# Side-chain substitutions in a minibinder against a Rieske domain-containing protein

The target was a Rieske domain-containing protein from Verrucomicrobiota.

Target sequence: MMTKKLEMKMAEIFLKVADINELQEGRGIQKVVNNREIGLFCEDGQVFAIDGECPHVGGPLGEGFVEEGKVYCPLHGWPFDLKTGKCLTNSRAKVECFSTKVKDGEVFISLSE

Starting binder sequence: SKREEYYEIMLSIYRALFDRGWERLRANKEYVERFKSLMRRIGDALYGGGYDPSGPLPPLDYEEIDELLEEFREFAESVIQ

Computed backbone of the complex, before any changes:
């Protein structure tokens, strides 16, 4: 009786979600990837990807204002750190962050399985 | 509901500001600070200042919210020109 299982998975799977030309410094875009809302941002040449749904009442974070490494929810202006996903004014609020990479002008993200 | 109507008004002003005033907004520190202040004050009035997605929403202070939205509209218009 063989019930193999354990760790079959170690490689991250990266999905193309945008061309880099869709991103504007200091402004984000909202994408749907595998039925998940994703916010994509560019700041100082670095791309960030976070859960695009604000945990308060679902505001689209990808439409938020970006300043100094934070994105502000368009519904209430709550700031979320782009590197950590934590809300800077409410320590109980957080959004998921995703790994990103850019290759040949294309933006990829890794969603957990 | 009246809360939803207020939210839609706020969102329409927000989107107009970002569509037509974004470069001027981000280039002026006083504009950015005023924008962050208005968004916070409106959000607090509509949804409360504490984080609890399962908790009750605050009662609406119609005079306060009307004044905040007018202030936001005037600010957005001044940025867009």
């Amino acid at each position: 009786m063989m019930t193999k299982k354990l760790e079959m998975k170690m490689a991250e799977i990266f999905l193309k979600v945008a061309d880099i030309n869709e991103l504007q410094e200091g402004r984000g875009i909202q994408k749907v990837v595998n039925n998940r809302e994703i916010g994509l941002f560019c700041e100082d040449g670095q791309v960030f990807a976070i859960d695009g749904e604000c945990p308060h009442v679902g505001g689209p974070l990808g439409e938020g204002f970006v300043e100094e490494g934070k994105v502000y929810c368009p519904l209430h202006g709550w700031p979320f750190d782009l590197k950590t996903g934590k809300c800077l004014t409410n320590s109980r609020a957080k959004v998921e962050c995703f790994s990103t990479k850019v290759k040949d002008g294309e933006v990829f993200i890794s969603l957990s399985e | 509901s009246k809360r939803e109507e207020y939210y839609e008004i706020m969102l329409s002003i927000y989107r107009a500001l970002f569509d037509r005033g974004w470069e001027r907004l981000r280039a002026n520190k006083e504009y950015v600070e005023r924008f962050k202040s208005l968004m916070r004050r409106i959000g607090d009035a509509l949804y409360g200042g504490g984080y609890d997605p399962s908790g009750p929403l605050p009662p609406l202070d119609y005079e306060e919210i009307d004044e905040l939205l007018e202030e936001f509209r005037e600010f957005a218009e001044s940025v867009i020109q």

All structures and outcomes described here were predicted by computation, and none was tested in the laboratory.

## 1. Y14W and G48W

Placing tryptophan at binder positions 14 and 48 was predicted to impair binding, and the starting design remained the incumbent. Tyr14, in helix 1, had hydrogen-bonded to the backbone of the target's Glu63 and Phe65 and rested against Pro74, while Gly48, in a loop, had no stable contact. Tryptophan lacks the tyrosine hydroxyl, which may have mattered, but the variant could not be placed reliably on the target, and neither substitution was isolated.

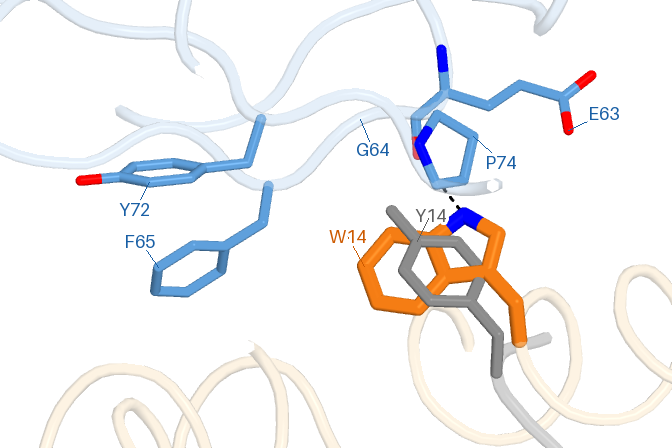
Y14W near the target's Glu63, Phe65 and Pro74, with the old side chain in gray, the new one in orange and target residues in blue. Each close-up shows one of several predicted models, with close polar atoms joined by dashes; a bond that most other predictions lack is treated as absent in the text.

## 2. K36R and G50A

With K36R and G50A, predicted affinity fell. The binder's Lys36, in helix 2, had formed a salt bridge with the target's Glu67 and both hydrogen-bonded to and lain against Tyr72. Binder loop residue Gly50 had only grazed the target's Trp78. Although arginine preserved the positive charge, no dependable binding arrangement emerged, so the cause stayed unclear.

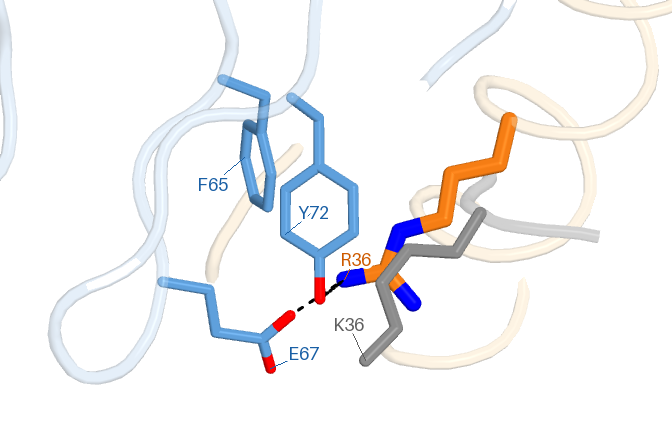
K36R beside the target's Phe65, Glu67 and Tyr72.

## 3. F35N

F35N, in helix 2, was predicted to be deleterious. The binder's Phe35 had been one of several nonpolar side chains gathered around the target's Phe65, and with asparagine there the binder's placement became uncertain. A small polar amide probably could not replace the ring in this hydrophobic cluster.

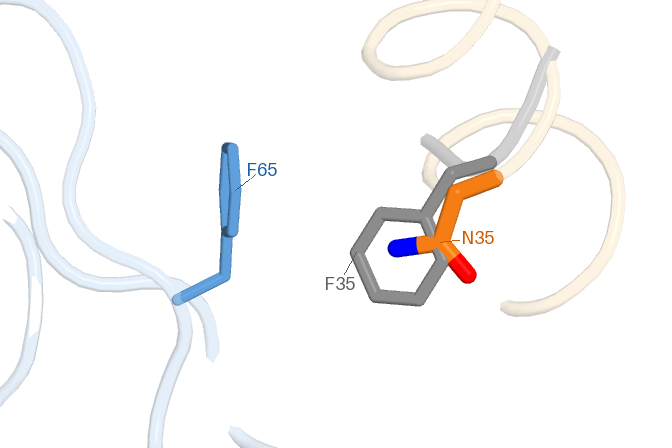
F35N, superimposed on the incumbent's pose, beside the target's Phe65.

## 4. W22L and M39L

The design carrying W22L and M39L outperformed the start in silico and became the incumbent. In helix 1, Trp22 had lain across the target's Glu25, Gly26 and Arg27, whereas Leu22 touched Arg27 and Phe65. In helix 2, Met39 had contacted the target's Pro74, whereas Leu39 met Gly77.

The binder's Arg26 also gained contact with the target's Glu25 and Gly26, perhaps using space vacated by tryptophan, while its Tyr51 lost the target's Ala93. The benefit could not be assigned to either leucine alone.

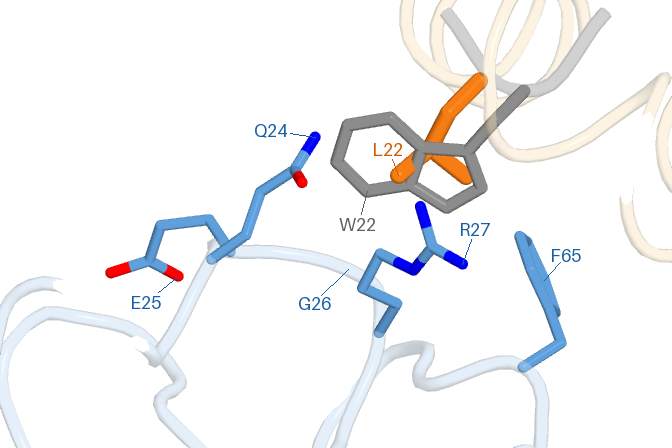
W22L with the target's Glu25, Gly26, Arg27 and Phe65.

## 5. Y7R

Predicted affinity rose sharply with Y7R, which was carried forward. Tyr7, in helix 1, had simply leaned on the target's Leu75. Arg7 kept that contact and added hydrogen bonds to the backbone of the target's Val57 and Gly58, and the binder's Leu11 now reached Leu75 too. Arginine likely suited this site because its aliphatic stem can cover a nonpolar residue while its tip donates hydrogen bonds to loop carbonyls.

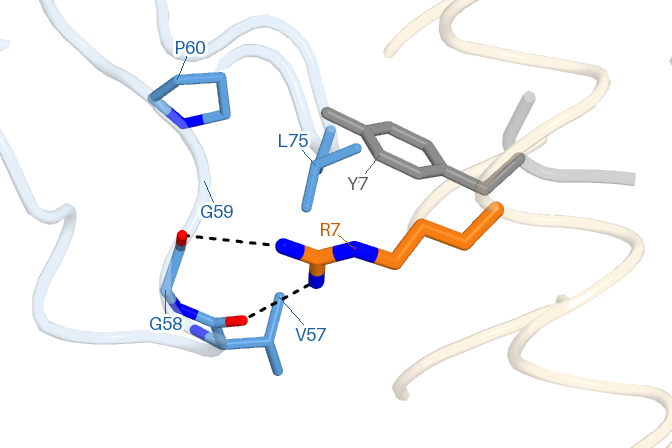
Y7R with the target's Val57, Gly58 and Leu75.

## 6. D44S

D44S underperformed the incumbent in silico. Asp44, in helix 2, had made hydrogen bonds to the target's His76, one of them involving backbone, but Ser44 held no lasting contact. Serine was presumably too short, or too weak an acceptor, to stand in for the carboxylate. A new contact between the binder's Tyr51 and the target's Pro55 did not make up the difference.

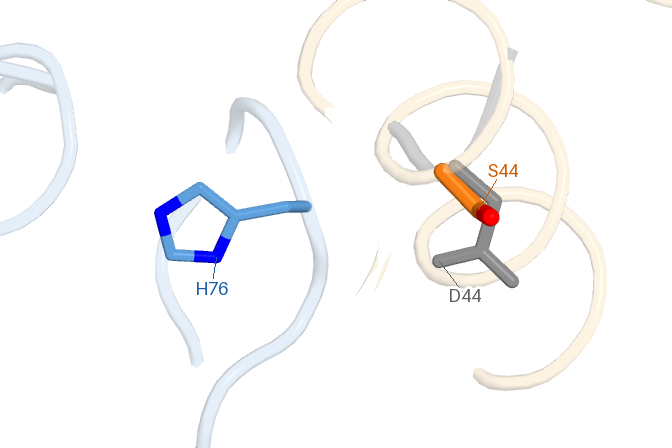
D44S beside the target's His76.

## 7. K29M

K29M was predicted to be neutral, and the incumbent stayed. Neither lysine nor methionine at this helix 2 position engaged the target consistently, which probably explained why removing the charge mattered so little.

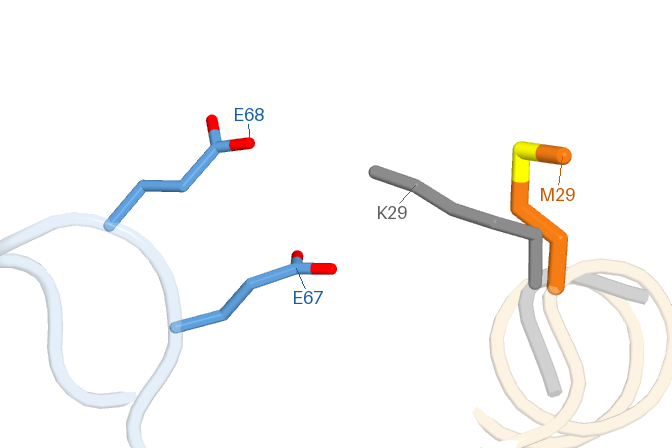
K29M with the target's Glu67 and Glu68.

## 8. Y47W and G48E

Together, Y47W and G48E left predicted affinity about level and were not kept. Tyr47, in helix 2, had touched the target's Val57, and Trp47 reached Leu75 as well. Gly48 had skimmed the target's His56 and His76, whereas Glu48 made a backbone hydrogen bond to His56. Meanwhile, the binder's Arg26 lost contact with the target's Phe65. Additional local contacts thus did not guarantee a better design.

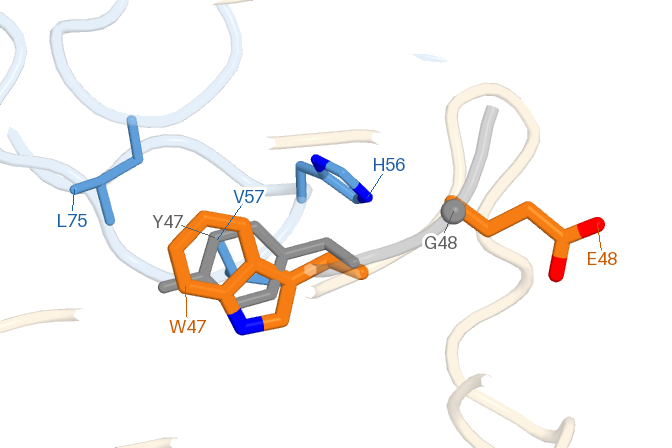
Y47W and G48E with the target's His56, Val57 and Leu75.

## 9. R40I and D44Y

The helix 2 pair R40I and D44Y was predicted to be deleterious. Arg40 had only brushed the target's His76, Gly77 and Thr89, and Ile40 remained similarly marginal. Tyr44 lost the aspartate's hydrogen bonds to His76 and found no regular partner, although the binder's Leu11 gained the target's Pro60. Given the result for D44S, losing Asp44 was the likelier cause, but a contribution from R40I could not be excluded.

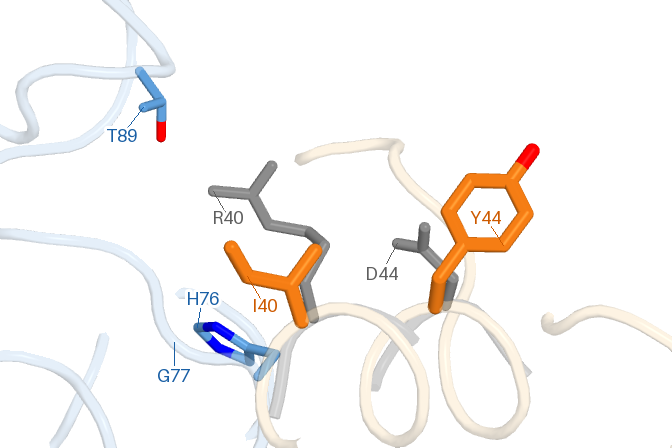
R40I and D44Y with the target's His76, Gly77 and Thr89.

## 10. R26Y

R26Y was predicted to impair binding severely. Arg26, in helix 1, had hydrogen-bonded to the backbone of the target's Glu25 and rested on Phe65. Tyr26 bonded instead to the backbone of the target's Gly26 and Val66, and lay against Phe65 and Val66. Elsewhere, the binder's Tyr14 and Leu22 lost their packing against Glu63 and Phe65, respectively. The rigid ring may have made its own contacts at the cost of shifting the helix.

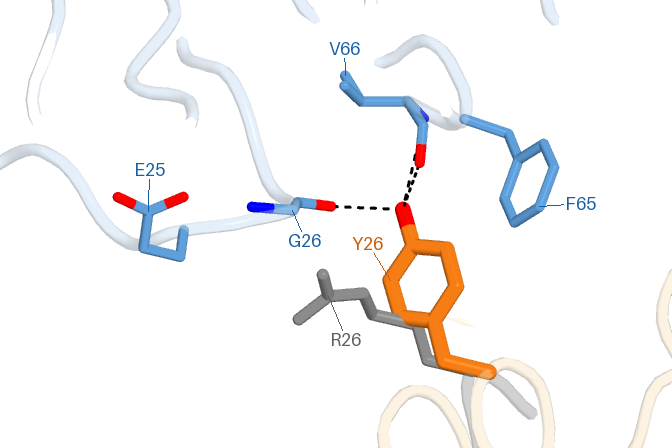
R26Y with the target's Glu25, Gly26, Phe65 and Val66.

## 11. F18M

F18M was predicted to be beneficial and joined the incumbent. Phe18, in helix 1, had contacted the target's Gly64 and Phe65. Met18 retained Phe65 and engaged the target's Arg27 through packing and a backbone hydrogen bond. The binder's Leu11 also gained the target's Pro60, and its Leu22 gained the target's Gln24 and Gly26. Flexible methionine plausibly let the helix settle more closely along the surface.

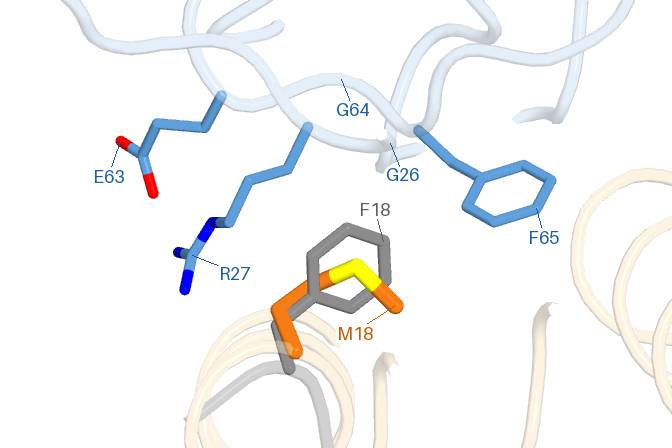
F18M with the target's Arg27, Gly64 and Phe65.

## 12. L25M

Predicted affinity hardly changed with L25M, so leucine stayed. Both side chains reached from helix 1 to the target's Phe65, suggesting that either medium-sized nonpolar residue could fill this space.

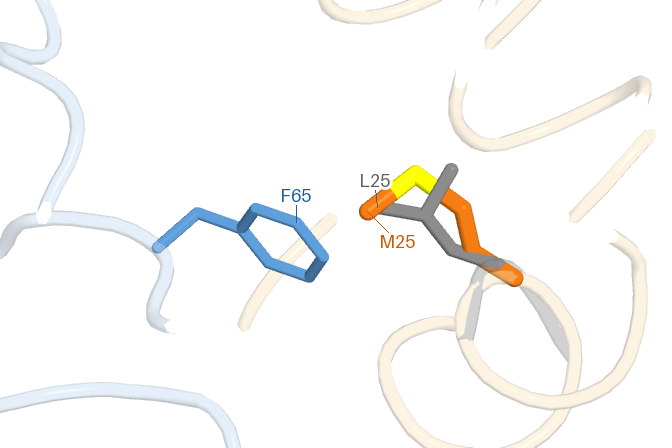
L25M beside the target's Phe65.

## 13. Y14L

Y14L lowered predicted affinity. The binder's Leu14 still touched the target's Pro74, but it lost the packing against Glu63 and the hydrogen bonds to the backbone of Glu63 and Phe65. Hydrophobic bulk alone seemed insufficient here, a reading also consistent with the earlier design containing Y14W.

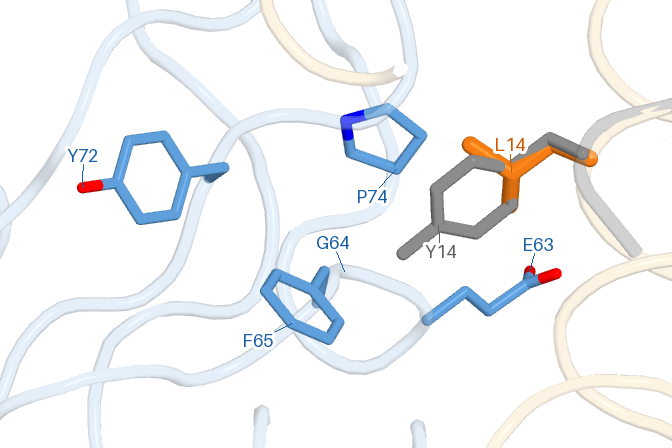
Y14L with the target's Glu63, Phe65 and Pro74.

## 14. Y51F

The loop substitution Y51F was predicted to be neutral and was not retained. Like Tyr51, Phe51 sat against the target's His56, Trp78, Asn90, Arg92 and Ala93, and it added contact with Pro55 and a backbone hydrogen bond to Arg92. The ring apparently did the work at this position, leaving the hydroxyl dispensable.

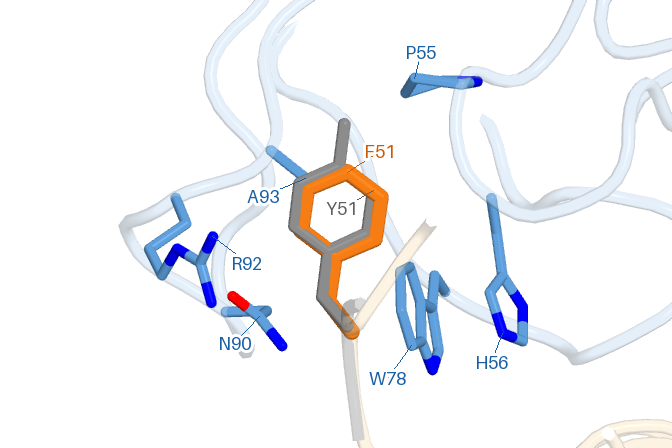
Y51F among the target's Pro55, His56, Trp78, Asn90, Arg92 and Ala93.

## 15. L25F and G43N

With L25F and G43N, predicted affinity fell steeply. Phe25 preserved leucine's contact with the target's Phe65. In helix 2, Gly43 had made only glancing contact with the target's Leu75 and His76, whereas Asn43 hydrogen-bonded to the Leu75 backbone and pressed against His76.

However, the binder's Met18 and Leu22 both lost Phe65, and Met18 lost its backbone hydrogen bond to the target's Arg27. Extra bulk at either substituted position may have displaced helix 1.

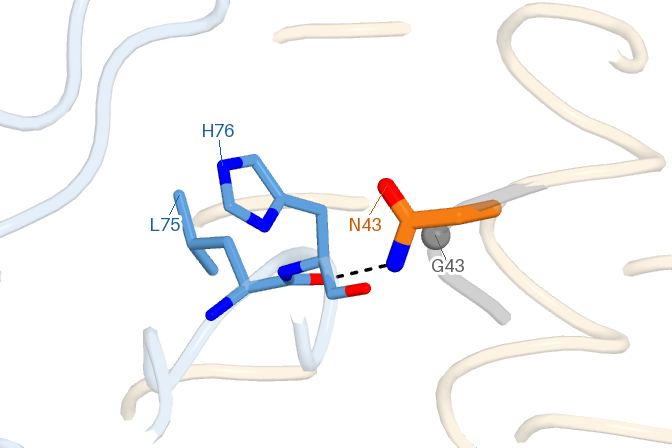
G43N beside the target's Leu75 and His76.

## 16. R40D and Y51W

The design with R40D and Y51W roughly matched the incumbent in silico and did not replace it. The binder's Arg40 had rested on the target's Trp78, while Asp40 scarcely reached His76. Trp51 kept the same target partners as tyrosine. Unless opposing effects cancelled, position 40 tolerated charge reversal and position 51 a larger ring.

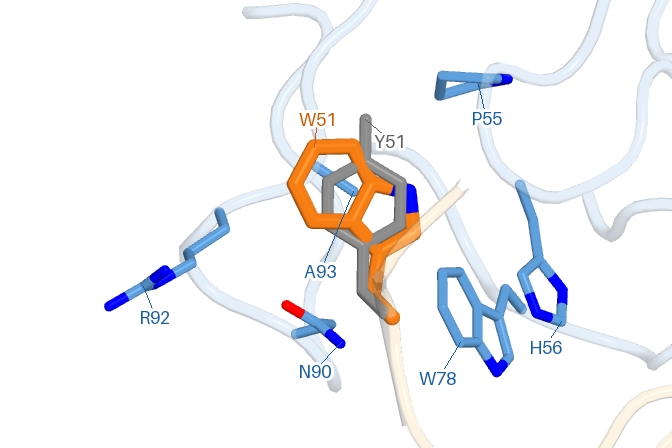
Y51W among the target's His56, Trp78, Asn90, Arg92 and Ala93.

## The final design and what the target favored

The best design overall came from design 11 and combined Y7R, F18M, W22L and M39L. It far outperformed the start in silico, and its interface was modelled with confidence.

Final binder sequence: SKREEYREIMLSIYRALMDRGLERLRANKEYVERFKSLLRRIGDALYGGGYDPSGPLPPLDYEEIDELLEEFREFAESVIQ

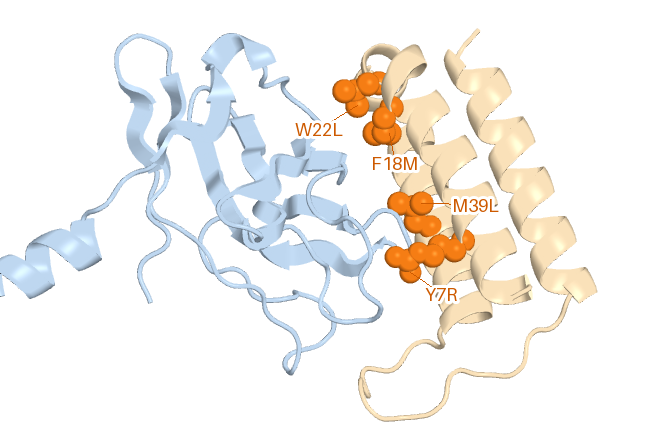
The final complex, with the target in pale blue, the binder in pale orange and the side chains that differ from the start as orange spheres.

The predictions favored polar groups able to reach specific partners: arginine at binder position 7 for the backbone of the target's Val57 and Gly58, tyrosine at 14 for the backbone of Glu63 and Phe65, and aspartate at 44 near His76. The binder's Arg15, Asp19 and Lys36 formed salt bridges with the target's Glu63, Arg27 and Glu67, respectively, although none was varied alone.

Around the target's Phe65, the predictions favored a close-fitting set of binder side chains: methionine at 18, leucine or methionine at 25, arginine at 26 and phenylalanine at 35. Leucines at 22 and 39 were favored as a pair. Position 51 accepted each aromatic residue tried beside the target's Trp78, and position 29 appeared permissive.

The predictions argued against removing the hydrogen-bonding groups at 14 or 44, putting a small polar residue at 35 or tyrosine at 26, and enlarging 25 and 43 together. A new hydrogen bond was a poor trade when helix 1 lost packing against the target's Phe65.